# A helical minibinder against a HigB family toxin

The target, a type II toxin-antitoxin system HigB family toxin from unclassified Elusimicrobiota: MVLLGAEIIDAYKKRHPEARASLDRWRTVMQETSFQSIPELRRTFSKSYDYVPPHCHVFDVARGRHRLVALIDFKSQIVNIDALMDHGRYDRWRCA

The starting binder, 81 residues long: NAEEELREILEELREIFEDAFENSSEDEAIKILRELAIYLYEEARERGISHEVGNRLIRQLISDFEEIRDEFPDEYEEKRQ

Modelled complex:
Amino acid sequence: MVLLGAEIIDAYKKRHPEARASLDRWRTVMQETSFQSIPELRRTFSKSYDYVPPHCHVFDVARGRHRLVALIDFKSQIVNIDALMDHGRYDRWRCA
Amino acid sequence: NAEEELREILEELREIFEDAFENSSEDEAIKILRELAIYLYEEARERGISHEVGNRLIRQLISDFEEIRDEFPDEYEEKRQ
């Protein structure tokens, strides 16, 4: 799929070196795989993925210490990276 | 301001989608949507628009595409030629 906002990953990796391997793996999987639906994402990411209505796709990073939030359009194959945050900030987060 | 300029561009893009559906195919319109999403995102960054606002512009672009796609059912074809 095509990733927009990948600079967010690069900046987060500098501040959080413990997330680097997980973020690099996530980026590779998303770029090299053509996911067609939420069930396909759930099959691949299992417990590390959750859909939060109305439009947010949330992924666990670094064994759940961090969360990646993305907008995904399956028809156009666009993944728009919205945010990266620690799990504490995610507890207060809402899908806007 | 820069956000208003991008929203004006977004309104002009509706005509591109209408033209693609009328004169080409849904597959071609989807390719155009992908290219415009990349363009719009890059323009937002170059103009210093926040990531949050840029994401809303992309959501609006996709929403407009879907709305126009729904306007081009099978009933569109011959009667309009």
């Amino acid at each position: 799929m095509v990733l927009l906002g990948a600079e967010i990953i690069d900046a987060y990796k500098k501040r959080h070196p413990e997330a680097r391997a997980s973020l690099d793996r996530w980026r590779t999987v998303m770029q090299e795989t053509s996911f067609q639906s939420i069930p396909e994402l759930r099959r691949t990411f299992s417990k590390s993925y959750d859909y939060v209505p109305p439009h947010c796709h949330v992924f666990d990073v670094a064994r759940g210490r961090h969360r990646l939030v993305a907008l995904i359009d399956f028809k156009s194959q666009i993944v728009n990276i919205d945010a990266l945050m620690d799990h504490g900030r995610y507890d207060r987060w809402r899908c806007a | 301001n820069a956000e208003e300029e991008l929203r004006e561009i977004l309104e002009e893009l509706r005509e591109i989608f209408e033209d693609a559906f009328e004169n080409s195919s849904e597959d071609e319109a989807i390719k155009i949507l992908r290219e415009l999403a990349i363009y719009l995102y890059e323009e937002a960054r170059e103009r210093g628009i926040s990531h949050e606002v840029g994401n809303r512009l992309i959501r609006q672009l996709i929403s407009d595409f879907e709305e126009i796609r729904d306007e081009f059912p099978d009933e569109y074809e011959e009667k309009r030629q």

The target site centres on strand residues V2, L4, H55, L71, D73, Q77, I78 and N80 to D82. Helix residues E7 and I8 and loop residues G5, K75, S76 and A96 complete it. All structures and binding outcomes here are computer predictions, not measurements.

Each variant changes the binder and is compared with the template, the best design so far. The starting template has no reliably modelled position on the target.

## The binder's second and third helices

L33->Y, in helix 2, is predicted to diminish binding. Neither the leucine design nor the larger, more polar tyrosine version docks convincingly, so contacts offer no explanation.

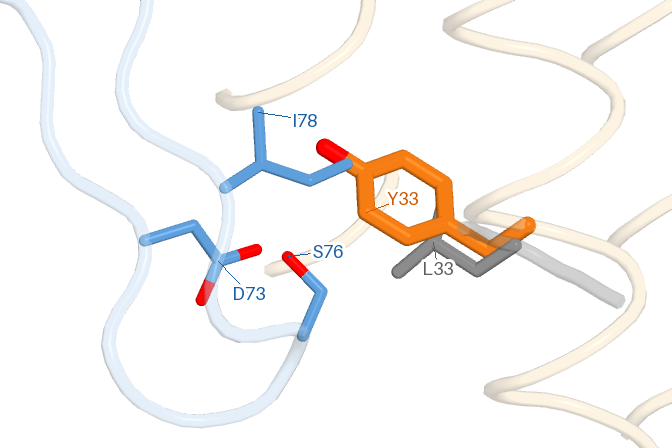
L33->Y near target D73, S76 and I78, with the old side chain gray, the new one orange and target residues blue. These views use one predicted model apiece and draw its polar contacts as dashes; the text goes by what most predictions agree on, which may be fewer bonds.

With N55->D/E66->L/R69->M in helix 3, predicted binding is unchanged. The variant adds an acid and trades charged side chains for hydrophobic ones, but its placement remains uncertain.

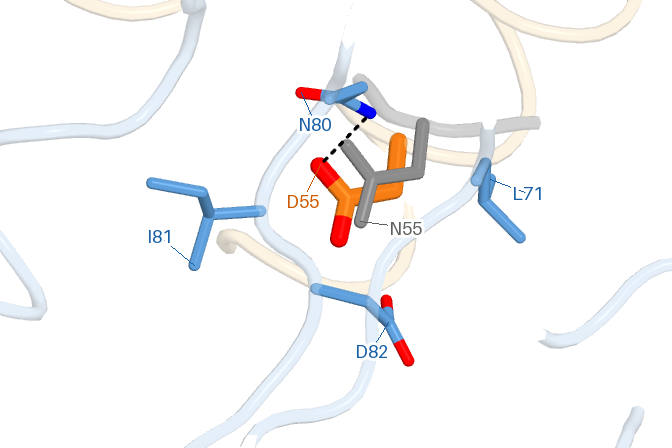
N55->D with target L71, N80, I81 and D82.

R34->Q, in helix 2, is predicted to boost binding greatly, and the binder now has a defined pose. Q34 rests against target V2 and I78 and hydrogen-bonds to the backbone of target S76. A neutral amide plausibly suits this partly hydrophobic spot better than a long, charged arginine. This variant becomes the template.

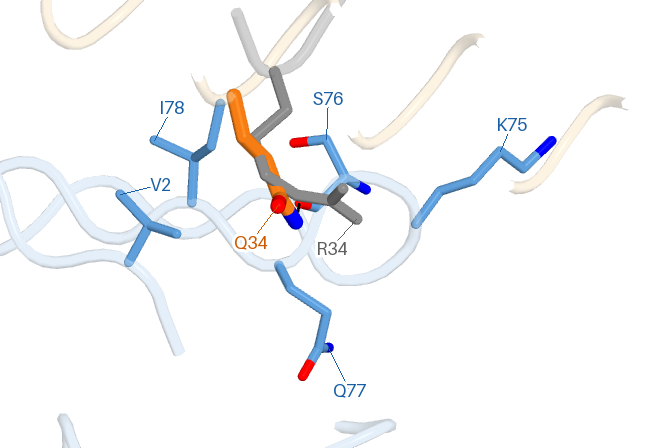
R34->Q with target V2 and K75 to I78.

## The target's strands and their borders

R59->M, in helix 3, leaves predicted binding unchanged. Arginine lies against target H55 and L71, while methionine reaches only L71. In this template, a flexible hydrophobic chain seems an adequate substitute.

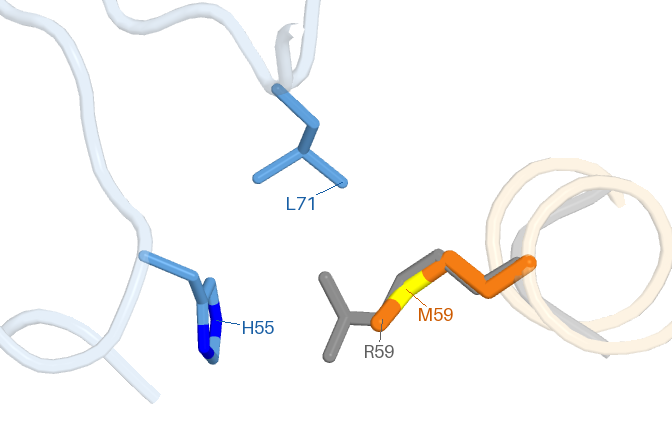
R59->M with target H55 and L71.

E26->Q/I38->T/E66->R is inferior by the score. In helix 3, R66 replaces a likely repulsion from target D73 with a salt bridge. In helix 2, T38 only grazes target V2 and L4, where isoleucine sat against V2, and position 26 stays at the fringe of target K75. The cause cannot be isolated, but a new salt bridge evidently does not guarantee a gain.

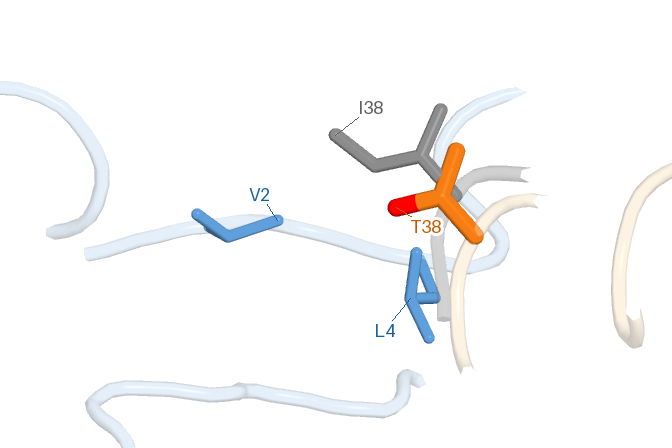
I38->T with target V2 and L4.

Y41->Q, in helix 2, is predicted to weaken binding sharply. The tyrosine covers target L4, G5 and E7 and hydrogen-bonds to E7. Glutamine still meets L4 and bonds to the G5 backbone, but lets go of E7. Binder R45 also loses target E7, and binder L33 loses target S76, so the cost may reflect loosening along the helix.

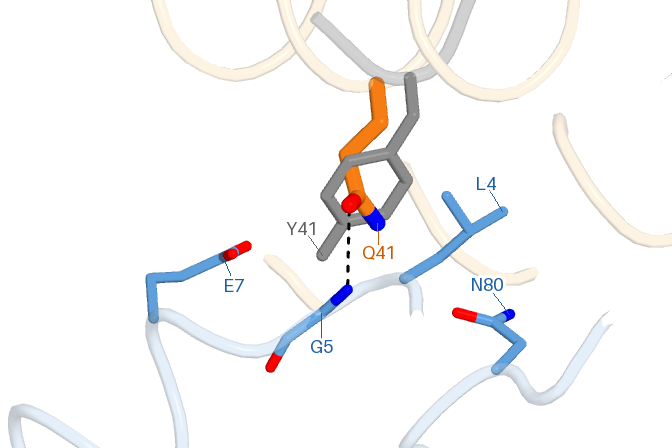
Y41->Q with target L4, G5, E7 and N80.

I38->A/N55->S/E66->H is superior by the score and becomes the template. A38 gives up target V2 and just brushes L4. S55 keeps the hydrogen bond to target N80 and touches D82, though asparagine's bonds to D82 and the I81 backbone are gone. H66 replaces an acid beside target D73, hydrogen-bonding to it and leaning on K75.

Elsewhere, binder E26 gains a salt bridge with target K75, binder I30 meets K75 too, and binder L33 reaches target I78. Relief of repulsion and closer seating may both help, but no single change can take the credit.

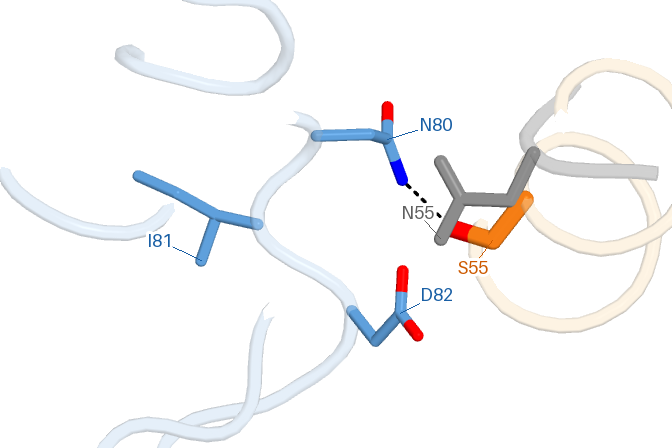
N55->S with target N80, I81 and D82.

## Around target S76 and I78

L33->F is predicted to strengthen binding and is carried forward. Phenylalanine contacts the same target residues as leucine, S76 and I78, perhaps covering them more fully. Binder I62 shifts from target I78 to L71, and binder F65 gains target K75 and S76. Binder I30 leaves K75, and binder H51 loses a bond to the target D82 backbone. Tyrosine was tried here on an undocked template, so its loss cannot be pinned on the hydroxyl.

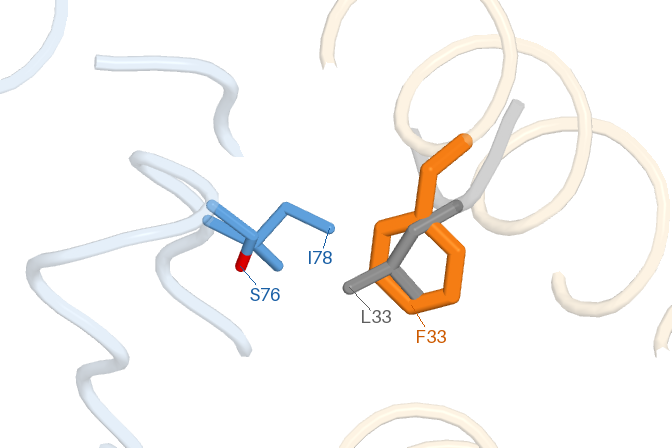
L33->F with target S76 and I78.

## Around target L4, I8 and N80 to D82

For Y41->K, predicted binding is unchanged. Lysine abandons the tyrosine's contacts with target L4, G5 and E7 and hydrogen-bonds to target N80, while binder H51 and S55 gain contacts with target D82. These may compensate. Given the earlier glutamine result, tolerance here seems to depend on the replacement, the template or both.

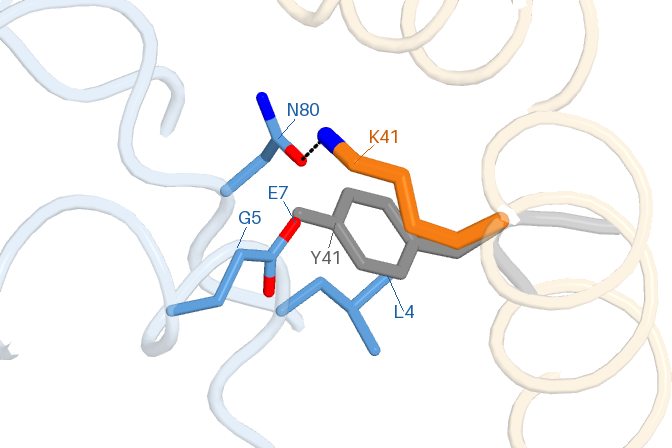
Y41->K with target L4, G5, E7 and N80.

I30->L/Y41->K/H51->N is level with the template by the score. L30 touches target S76 as isoleucine did, and K41 reaches target L4 and N80. In helix 3, H51 lies against target I8 and D82 and bonds to the I81 backbone. N51 keeps I8 and bonds to the backbone of I81 and D82, while binder S55 also bonds to D82. The rearranged polar contacts appear to be an even trade.

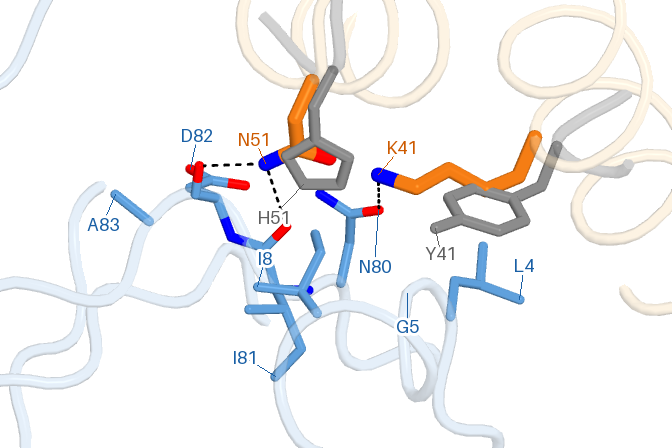
Y41->K/H51->N with target L4, G5, I8 and N80 to A83.

Predicted binding is reduced for I30->L/H51->N/R59->Q. L30 again meets target S76, while N51 bonds to target D82 but leaves I8 and I81. In this template, R59 lies along target H55 and L71 and hydrogen-bonds to H55 and the A96 backbone; Q59 retains only L71. Binder I58, I62 and R69 also lose target N80, L71 and K75, respectively. Since the other changes were just tolerated, suspicion falls on Q59.

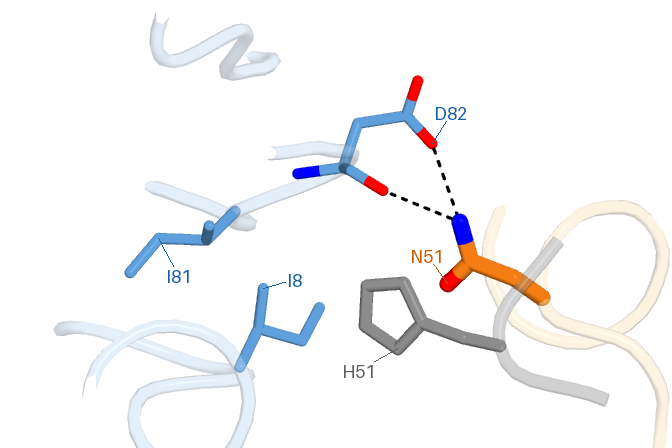
H51->N with target I8, I81 and D82.

H51->N/E52->A/P73->G makes no appreciable difference to predicted binding. N51 only skims target I8 and D82, which a new bond from binder S55 to D82 may offset. Binder positions 52, in helix 3, and 73, in a loop, make no lasting contact with the target before or after.

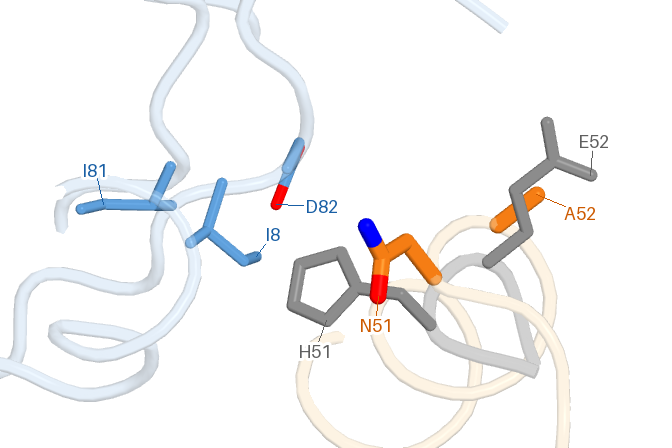
H51->N/E52->A with target I8, I81 and D82.

H51->N/E67->R/R69->D, all in helix 3, ties with the template by the score. N51 keeps only target I8, while binder S55 again engages target D82. Position 67 stays clear of the target. D69 removes a positive charge from beside target K75 but hardly reaches that lysine, which may explain the lack of benefit.

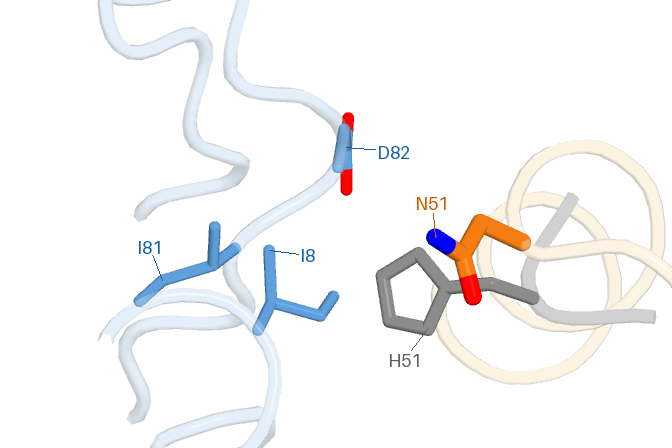
H51->N with target I8, I81 and D82.

## The faces of helices 2 and 3

R59->Q alone is predicted to diminish binding, supporting the earlier suspicion. Glutamine keeps target L71 but loses H55 and A96, and binder I58 and I62 again come away from target N80 and L71. Methionine also lacked the H55 contact yet was tolerated, in a template where arginine did not make these hydrogen bonds. The penalty may therefore reflect the lost bonds, poorer packing around a polar amide, or both.

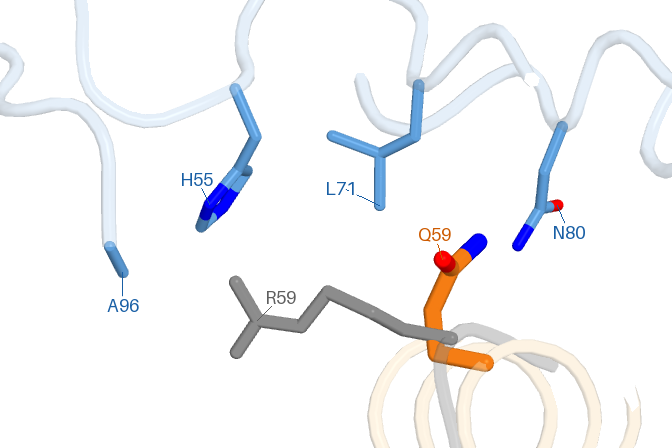
R59->Q with target H55, L71, N80 and A96.

With E52->A alone, predicted binding is unchanged. Neither side chain holds on to the target, so this charge appears dispensable.

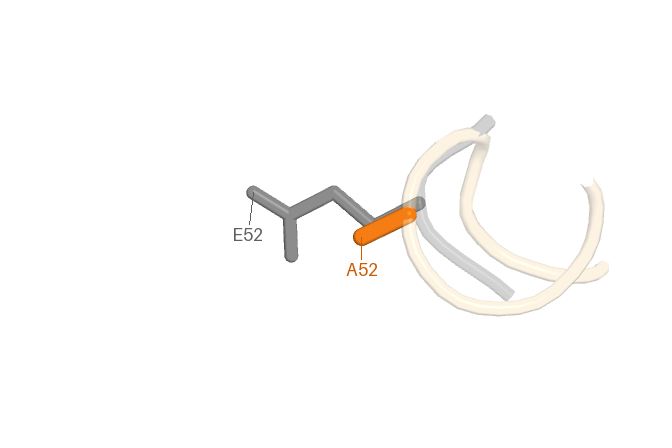
E52->A, with no target residue near enough to be drawn.

A37->F, in helix 2, is far inferior by the score. Alanine sits at the edge of contact with target L4 and I78. Phenylalanine presses against I78, but binder F33 loses both S76 and I78, and new bonds from binder H51 and S55 to target D82 do not make up for it. The ring probably crowds a space that needs a small residue.

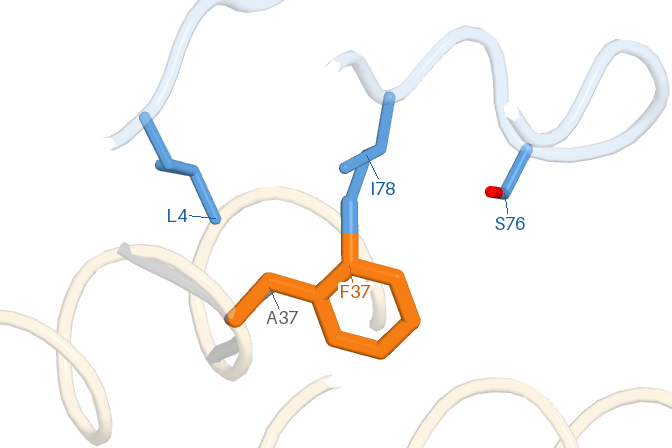
A37->F with target L4, S76 and I78.

R69->D alone has no clear effect on predicted binding. Arginine lies against target K75 despite their shared charge, whereas aspartate forms a salt bridge with it. Ion pairs near the solvent often contribute little, and this one may merely replace the lost packing.

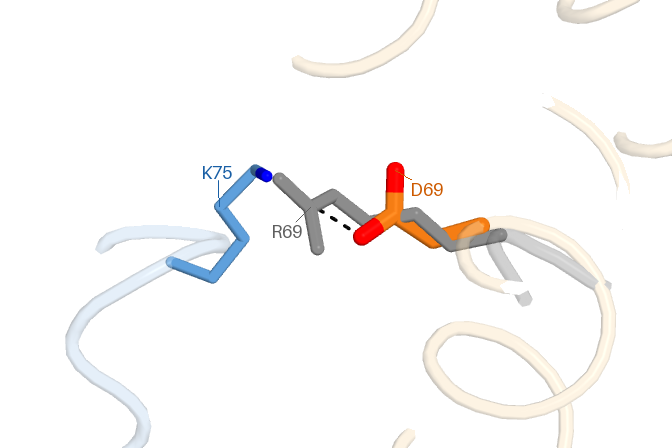
R69->D with target K75.

## The binder and its site

The best design carries L33->F/R34->Q/I38->A/N55->S/E66->H. Its interface is confidently modelled, and its predicted binding is far stronger than that of the start.

Its sequence: NAEEELREILEELREIFEDAFENSSEDEAIKIFQELAAYLYEEARERGISHEVGSRLIRQLISDFHEIRDEFPDEYEEKRQ

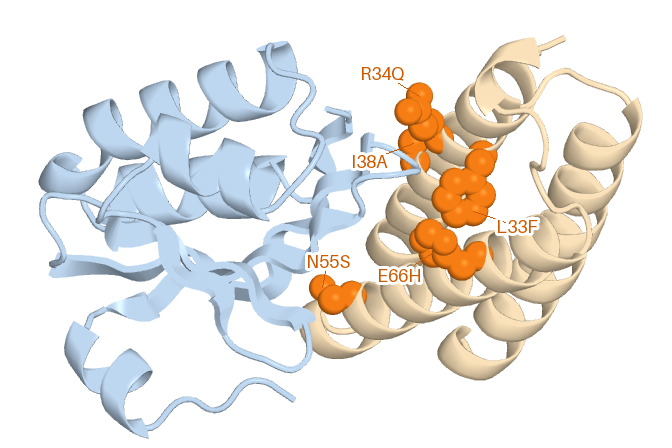
The final complex, with the target pale blue, the binder pale orange and side chains that differ from the start as orange spheres.

On binder helix 2, the predictions favor a neutral amide at 34, against target V2 and I78 and bonded to the S76 backbone. They also favor phenylalanine at 33 over target S76 and I78, with a small residue at 37. Binder Y41 covers target L4, G5 and E7, although lysine is a tolerated alternative.

On helix 3, binder I58, I62 and F65 provide hydrophobic contact from target L4 and N80 across to L71, K75 and S76. Arginine at 59 links target H55, L71 and A96. Binder S55 and H66 offer hydrogen bonds to target N80 and D73, though they are supported only as a set with A38. Position 51 accepts histidine or, in the combinations tried, asparagine.

The predictions argue against arginine at binder position 34, a bulky ring at 37 and glutamine at 41 or 59. Charge changes at 52 and 69 bring no computed gain. Overall, they favor side chains that fit the target's hydrophobic strand surface and meet its polar groups without displacing their neighbours.